# Fitting a minibinder to the helical face of YciE

This site on YciE, a bacterial ferritin-like metal-binding protein, posed a problem of mixed chemistry. Its helices present hydrophobic side chains beside charged and polar ones, so a binder must cover the former without stranding the latter away from water or a partner.

Target sequence: MRFQQIKDLLRYLEQVHQMLSRLYGRLEREADAERSRLLLAYLRGREDAAMGHLADYEQQVGSAVADTWLELGFAEDLIAGINRCELSSAMTTDEIVATATAFEEKLVSELSRLARECPTDNTTRVLDALATLEQQRLTRLVHGAHRLDDV

Starting minibinder, 90 residues: SSSREEIKKAIENANIMIALLDELKEKAKDEEIKDLIDELKEMAKEDPSESPLFSFLLYMIAQNIDFDDEEKKKELMAKIRAFFKKLSKQ

The two are predicted to dock like this:
Amino acid sequence: MRFQQIKDLLRYLEQVHQMLSRLYGRLEREADAERSRLLLAYLRGREDAAMGHLADYEQQVGSAVADTWLELGFAEDLIAGINRCELSSAMTTDEIVATATAFEEKLVSELSRLARECPTDNTTRVLDALATLEQQRLTRLVHGAHRLDDV
Amino acid sequence: SSSREEIKKAIENANIMIALLDELKEKAKDEEIKDLIDELKEMAKEDPSESPLFSFLLYMIAQNIDFDDEEKKKELMAKIRAFFKKLSKQ
Repeated sequence: MRFQQIKDLLRYLEQVHQMLSRLYGRLEREADAERSRLLLAYLRGREDAAMGHLADYEQQVGSAVADTWLELGFAEDLIAGINRCELSSAMTTDEIVATATAFEEKLVSELSRLARECPTDNTTRVLDALATLEQQRLTRLVHGAHRLDDV
Repeated sequence: SSSREEIKKAIENANIMIALLDELKEKAKDEEIKDLIDELKEMAKEDPSESPLFSFLLYMIAQNIDFDDEEKKKELMAKIRAFFKKLSKQ
């Protein structure tokens, strides 16, 4: 996926969260185990909140949304990967965590790569910071999943 | 002149952002997040005219703070939204 401006990256991130929310909703309907359905509902809620905050930011800022030129892109199509994702109805919480972690790790990796390739100082610093923030989101996901293992 | 007015607006916006970042830092528990906040404050001081780019990072930082108090969270987010509306009118 190629981004002309930072706002194009923002819109793509919103789509990624939307598609993750839809994926977790579908998997929740397919999962046999109640523990798996509870975890997927939690993950869906995380993605809905993230999507909503990005949409709200864009709505508030409007035409002043950051239009800094980027002209770089992700090597992987994250949305296509989400669309291809399948788990058996007997999916376990470990399989669900591994799946969600893999998507977050890909996002962190792609943001870090953009930062390394970016020729401008302020944009590099913003992209590095975004990668750091996505890593923090991953850390919280892992902690949330561990709490479910106490049941 | 028009250029002078644009510089004044940029400095004003940077100062609002820095104040919001100070409030966010007070609520942040993670040292890495506190370091990002400090870095963004310096970026805003160095280049006040980049407020739209920096406001995106401000918003993303706010998403990554675990607020202890839901009322404090709502109050701070309302200030951030007001700042974004101010930016959108410029």

The binder began with helix 2 along the target's R125 to Q136, helix 3 against a patch including target L10, Y57, V126 and L130, and helix 4 beside target D56 to V61. Each variant was made from the current lead, initially this design, and compared with it. All structures and outcomes here are model predictions, untested by experiment.

## D30A, F84K and S88P

Binder F84 rested against target Y57, Q60 and V61, while S88 and the loop residue D30 only grazed the target. Predicted affinity fell sharply, and no reliable pose emerged. A charge at a hydrophobic contact or a proline in helix 4 could each have been responsible.

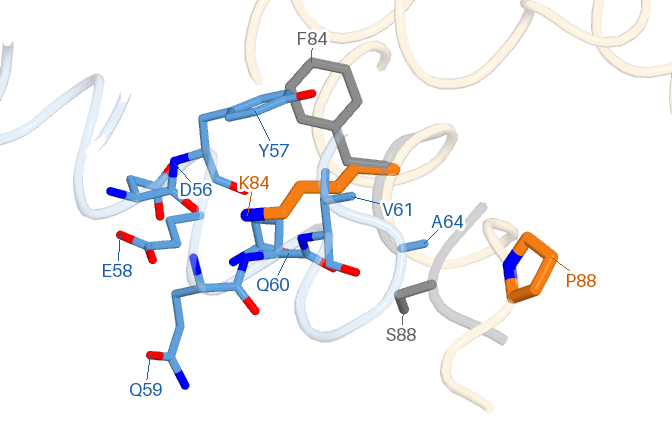
F84K and S88P overlaid on the earlier pose near target Y57, Q60 and V61, with old side chains gray, new ones orange and target residues blue. Dashes in these pictures mark polar contacts in a single prediction; the text counts only contacts that most of the models share.

## Y59H, R81Y and S88A

Binder Y59 lay against target H53 and Y57, R81 formed a salt bridge with target D56, and S88 was peripheral. The variant was predicted to bind far worse. H59 retained only the H53 contact, Y81 and A88 found no steady partner, and binder N64 lost its backbone hydrogen bond to target R140. Lost packing and charge pairing may both have mattered.

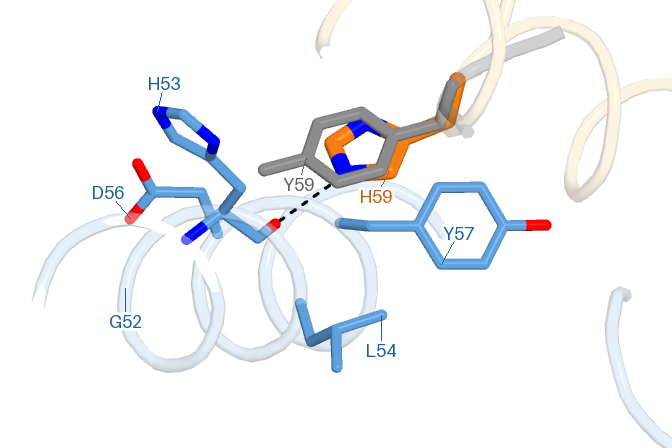
Y59H beside target H53 and Y57.

## E46I, L57F and I61V

Binder E46 paired with target R125, L57 sat against target V126 and A129, and I61 brushed target L133. These mutations were predicted to diminish binding greatly. The binder could not be placed with confidence, perhaps because a salt bridge was removed and phenylalanine crowded the leucine's space.

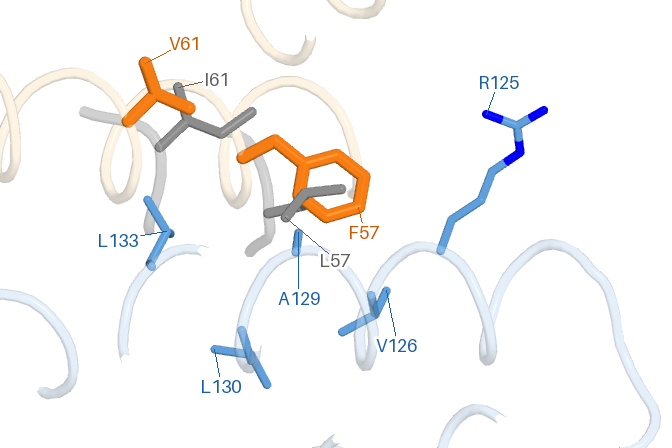
L57F and I61V near target V126, A129 and L133.

## Y59F and F84Q

Both binder rings touched target Y57, with Y59 also meeting target H53 and F84 meeting target Q60 and V61. Predicted affinity decreased. The pose shifted: F59 lay against target D56 and Y57, Q84 merely skimmed Q60, and helix 3 gained contacts as helix 2 lost some. Removing either the hydroxyl or the ring at 84 might have caused the slip.

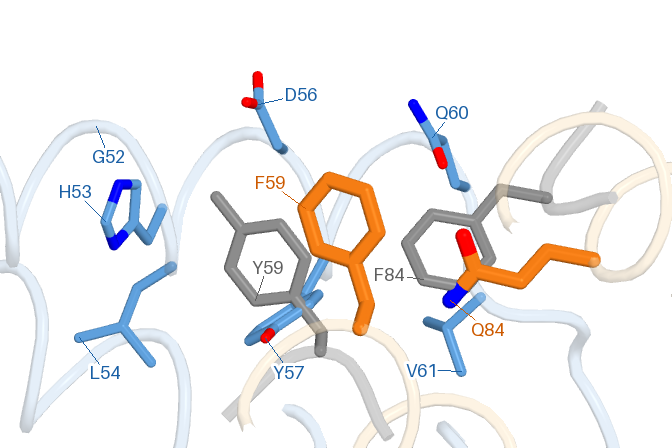
Y59F and F84Q near target D56, Y57 and Q60.

## L36Q and E39I

In helix 2, binder L36 nestled among target A129, T132 and L133, and E39 formed a salt bridge with target R125. This variant was expected to be a much weaker binder. Its placement was uncertain, plausibly because a polar group now faced a largely nonpolar patch and an arginine had lost an acidic partner.

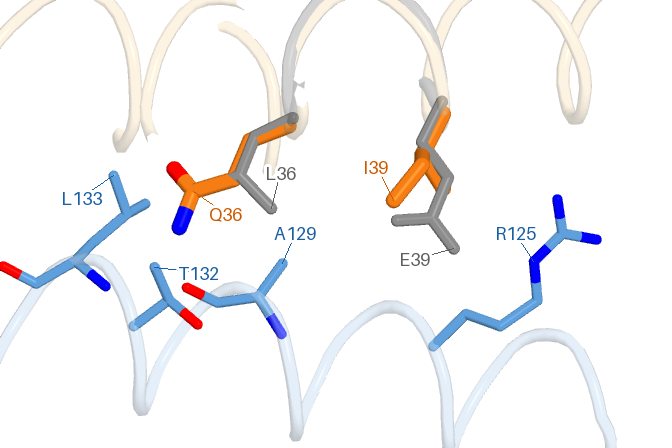
L36Q and E39I overlaid on the earlier pose near target R125, A129, T132 and L133.

## E46K, E50R and M60Q

Binder E46 paired with target R125, the loop residue E50 grazed target T68 and N122, and M60 touched target L130. Predicted affinity fell steeply, with no dependable pose. The new positive charges may have repelled R125, and glutamine probably suited L130 less than methionine did.

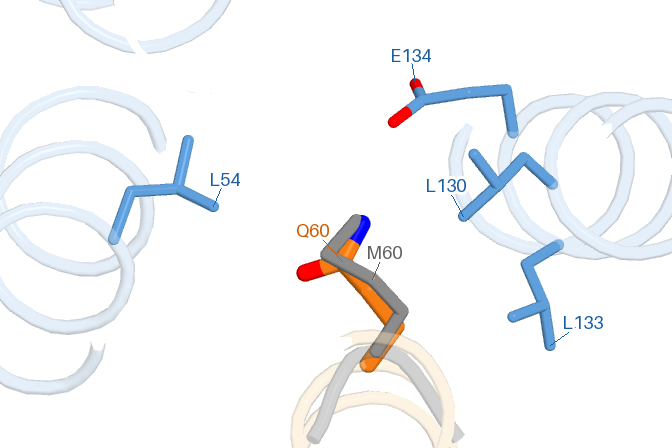
M60Q overlaid on the earlier pose near target L54, L130 and L133.

## R81Y and F84L

In helix 4, binder R81 paired with target D56, and F84 covered target Y57, Q60 and V61. The mutations were predicted to boost binding, and both passed into the current lead. Y81 exchanged the salt bridge for packing against Q60, while L84 kept the phenylalanine's partners. A snugger fit seemed likely, though neither mutation could be credited alone.

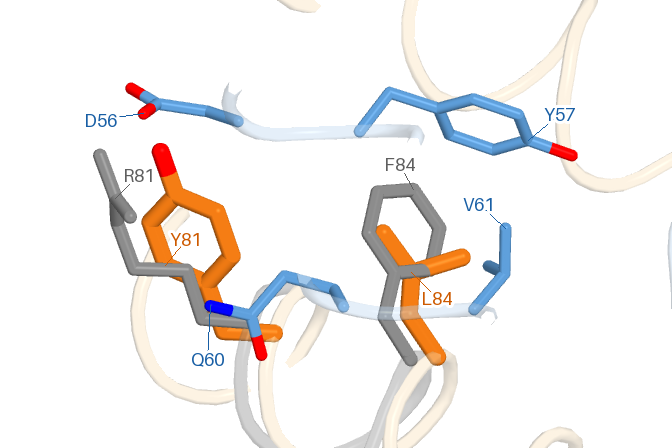
R81Y and F84L near target D56, Y57, Q60 and V61.

## L36P and F56L

Binder L36 contacted target A129, T132 and L133. Binder F56 sat among target L10, L54, Y57 and L130, with a backbone hydrogen bond to Y57. The variant was predicted to bind much worse and gave no trustworthy pose. Proline may have distorted helix 2 just as the smaller leucine reduced packing from helix 3.

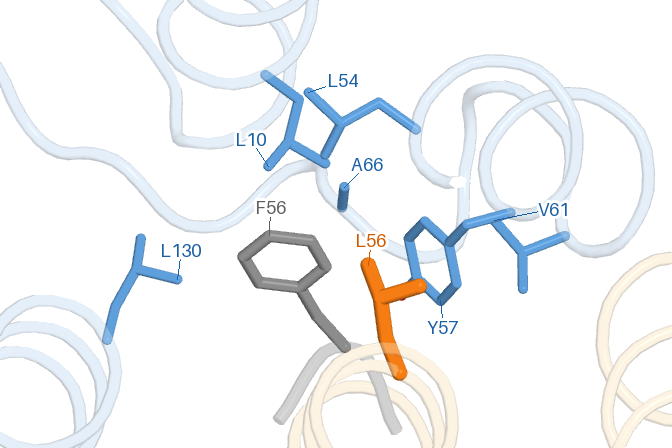
F56L overlaid on the earlier pose near target L10, L54, Y57 and L130.

## Y59H and M60Q

In the current lead, Y59 touched target H53 and Y57 and hydrogen-bonded to the H53 backbone, while binder M60 met target L130. Predicted affinity decreased greatly, and the binding geometry was left unresolved. Making these neighbors more polar probably eroded the hydrophobic face of helix 3.

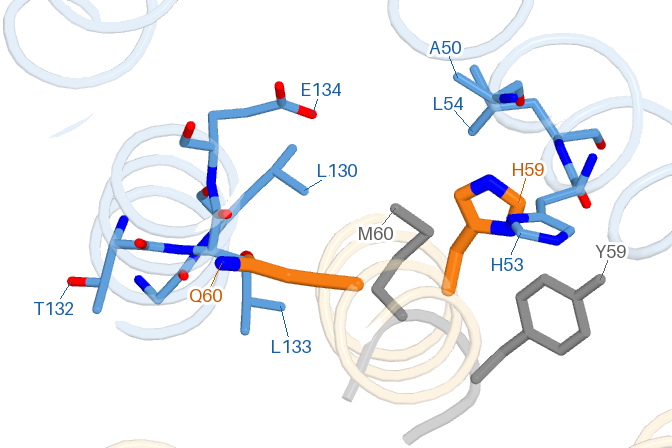
Y59H and M60Q overlaid on the earlier pose near target H53 and L130.

## E32L, N64S and K85R

Binder E32 touched target T132 and hydrogen-bonded to target Q136. Binder N64 contacted target L133 and made a backbone hydrogen bond to target R140, while K85 scarcely reached target Q60. Predicted affinity rose, and all three mutations were carried forward. L32 kept only the T132 contact, S64 kept only the backbone bond, and R85 gained a hydrogen bond to Q60. That bond, or leucine's nonpolar surface, may have outweighed the losses.

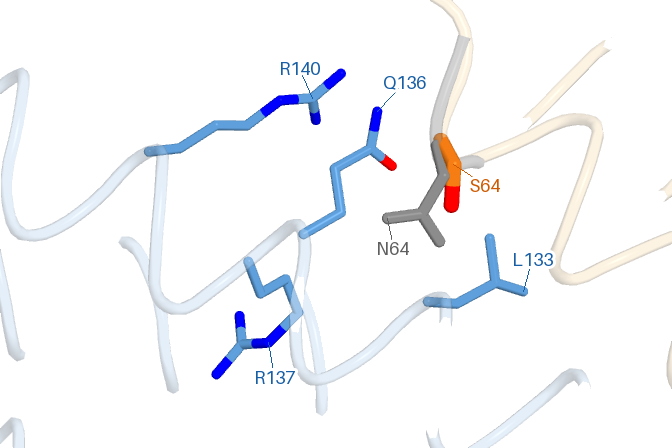
N64S near target L133 and R140.

## M43L and F56L

Binder M43 lay along target R125, and F56 contacted target L10, L54, Y57 and L130. Predicted affinity was essentially unchanged, and neither mutation was retained. L43 still touched R125, and although L56 lost target L54, binder M60 picked it up. Leucine apparently served in both places, unless opposing effects cancelled.

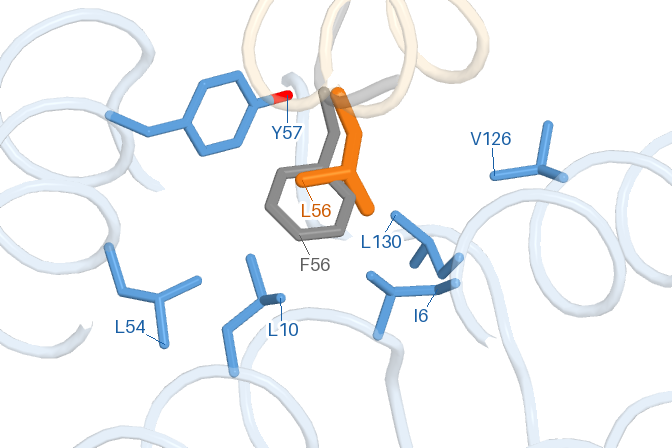
F56L among target L10, L54, Y57 and L130.

## F56L and Q63V

Binder F56 occupied that same hydrophobic patch, while Q63 both touched and hydrogen-bonded to target H53. The variant was predicted to bind better and became the current lead. L56 kept target L10 and Y57, including the backbone bond, and V63 met H53 without a hydrogen bond. Comparison with the preceding variant hinted at Q63V as the cause, but the thinner contacts did not explain the gain.

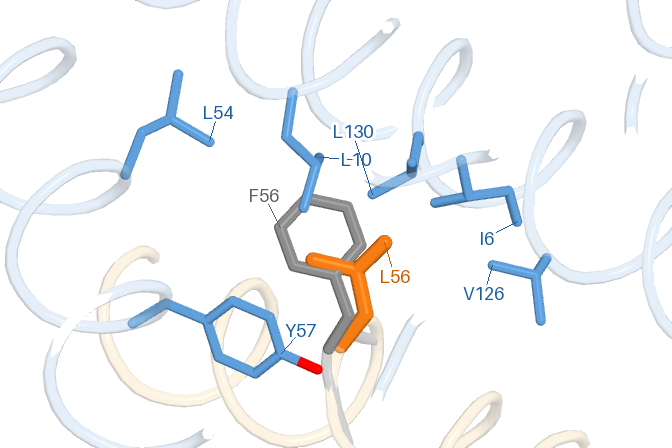
F56L near target L10, Y57 and L130.

## L36P and S88G

Binder L36 rested on target A129, T132 and L133, and S88 now touched target V61. This variant was expected to be a weaker binder. Both new residues made only glancing contact, and binder L32 left target T132. New interactions, including a salt bridge from binder D30 to target R140, evidently did not compensate. Proline and glycine may also have loosened their helices.

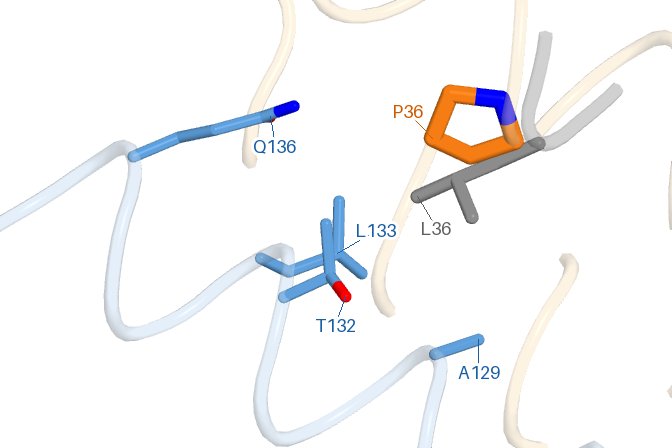
L36P near target A129, T132, L133 and Q136.

## M43L and Y59H

Binder M43 touched target R125, while Y59 engaged target Y57 and H53, including the latter's backbone. Predicted affinity fell markedly. H59 kept only Y57, L43 had no steady contact, and binder E46 lost its salt bridge to R125. Since M43L had been tolerated alongside F56L, histidine was the likelier cause.

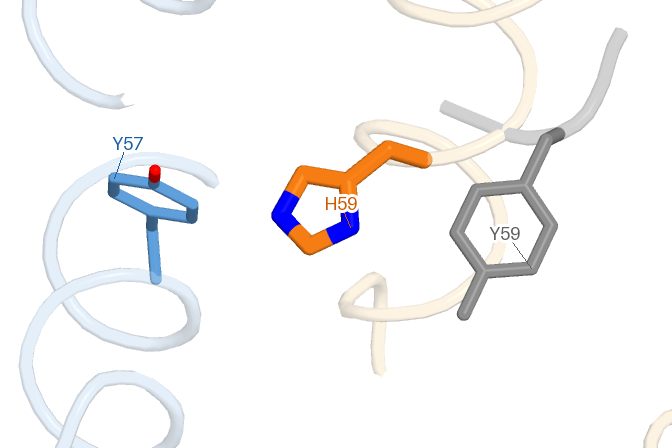
Y59H near target Y57, with the old binder overlaid on the new pose.

## L21A and M43L

Binder L21, in helix 1, had no lasting target contact, whereas M43 lay against target R125. The pair was predicted to diminish binding severely, and no credible pose was found. Interface contacts offered little explanation, although shortening L21 may have weakened the binder's own fold.

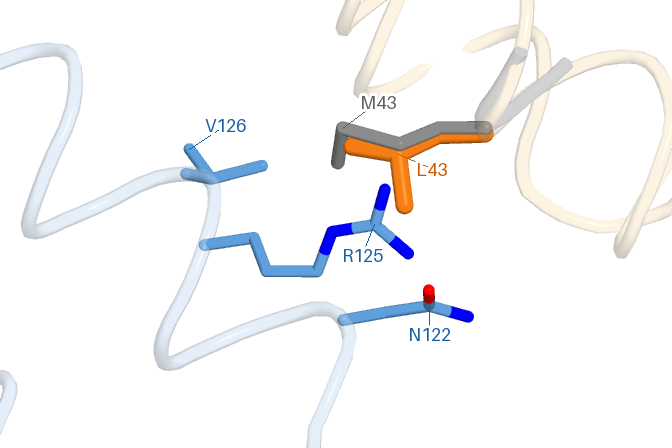
M43L overlaid on the earlier pose near target N122, R125 and V126.

## E50I and Y59E

Binder E50 lightly touched target N122, and Y59 held its packing and hydrogen bond around target H53 and Y57. The variant was predicted to bind far worse, with no well-defined placement. Glutamate removed the aromatic surface and may have been repelled by target D56, though E50I could have contributed.

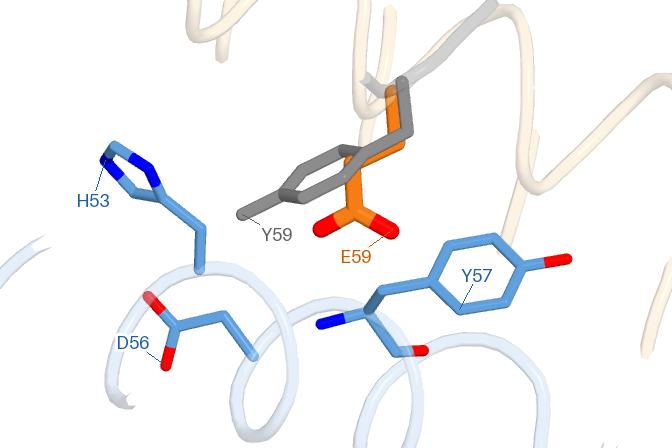
Y59E overlaid on the earlier pose near target H53, D56 and Y57.

## The final design

The best design combined E32L, F56L, Q63V, N64S, R81Y, F84L and K85R. It was predicted to bind far better than the start, with a confidently modelled interface.

Final sequence: SSSREEIKKAIENANIMIALLDELKEKAKDELIKDLIDELKEMAKEDPSESPLFSLLLYMIAVSIDFDDEEKKKELMAKIYAFLRKLSKQ

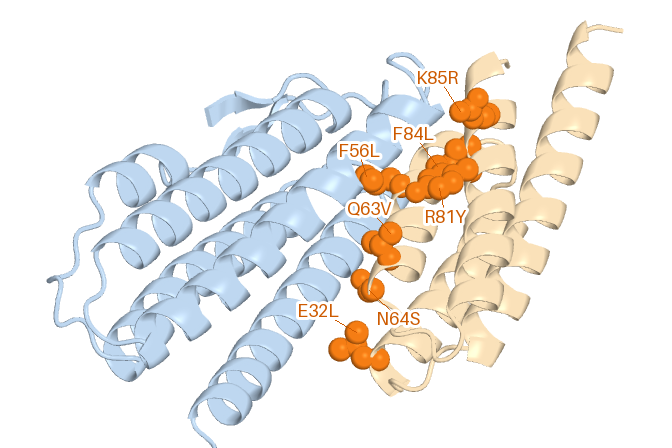
The final complex, with the target pale blue, the binder pale orange and side chains that differ from the start as orange spheres.

## What YciE asked of a binder

The predictions favored a hydrophobic center. Binder L36 covered target A129, T132 and L133, while binder L53, F54, L56, L57 and M60 spanned the region around target L10, Y57, V126 and L130. Position 56 accepted phenylalanine or leucine. Tyrosine appeared preferred at binder position 59, offering both a ring and a hydrogen bond to target H53. Every variant replacing it lost predicted affinity, although each carried other mutations.

At the rim, the favored designs kept acidic E39 and E46 beside target R125, with a nonpolar side chain at 43. They placed binder Y81, L84 and R85 around target Q60, L32 against target T132 and V63 against target H53.

The predictions disfavored combinations that put proline in contacting helices, made binder positions 36, 60 or 84 polar, removed the acids facing target R125, or shortened binder L21. Because mutations always came in groups, these individual preferences remained inferences.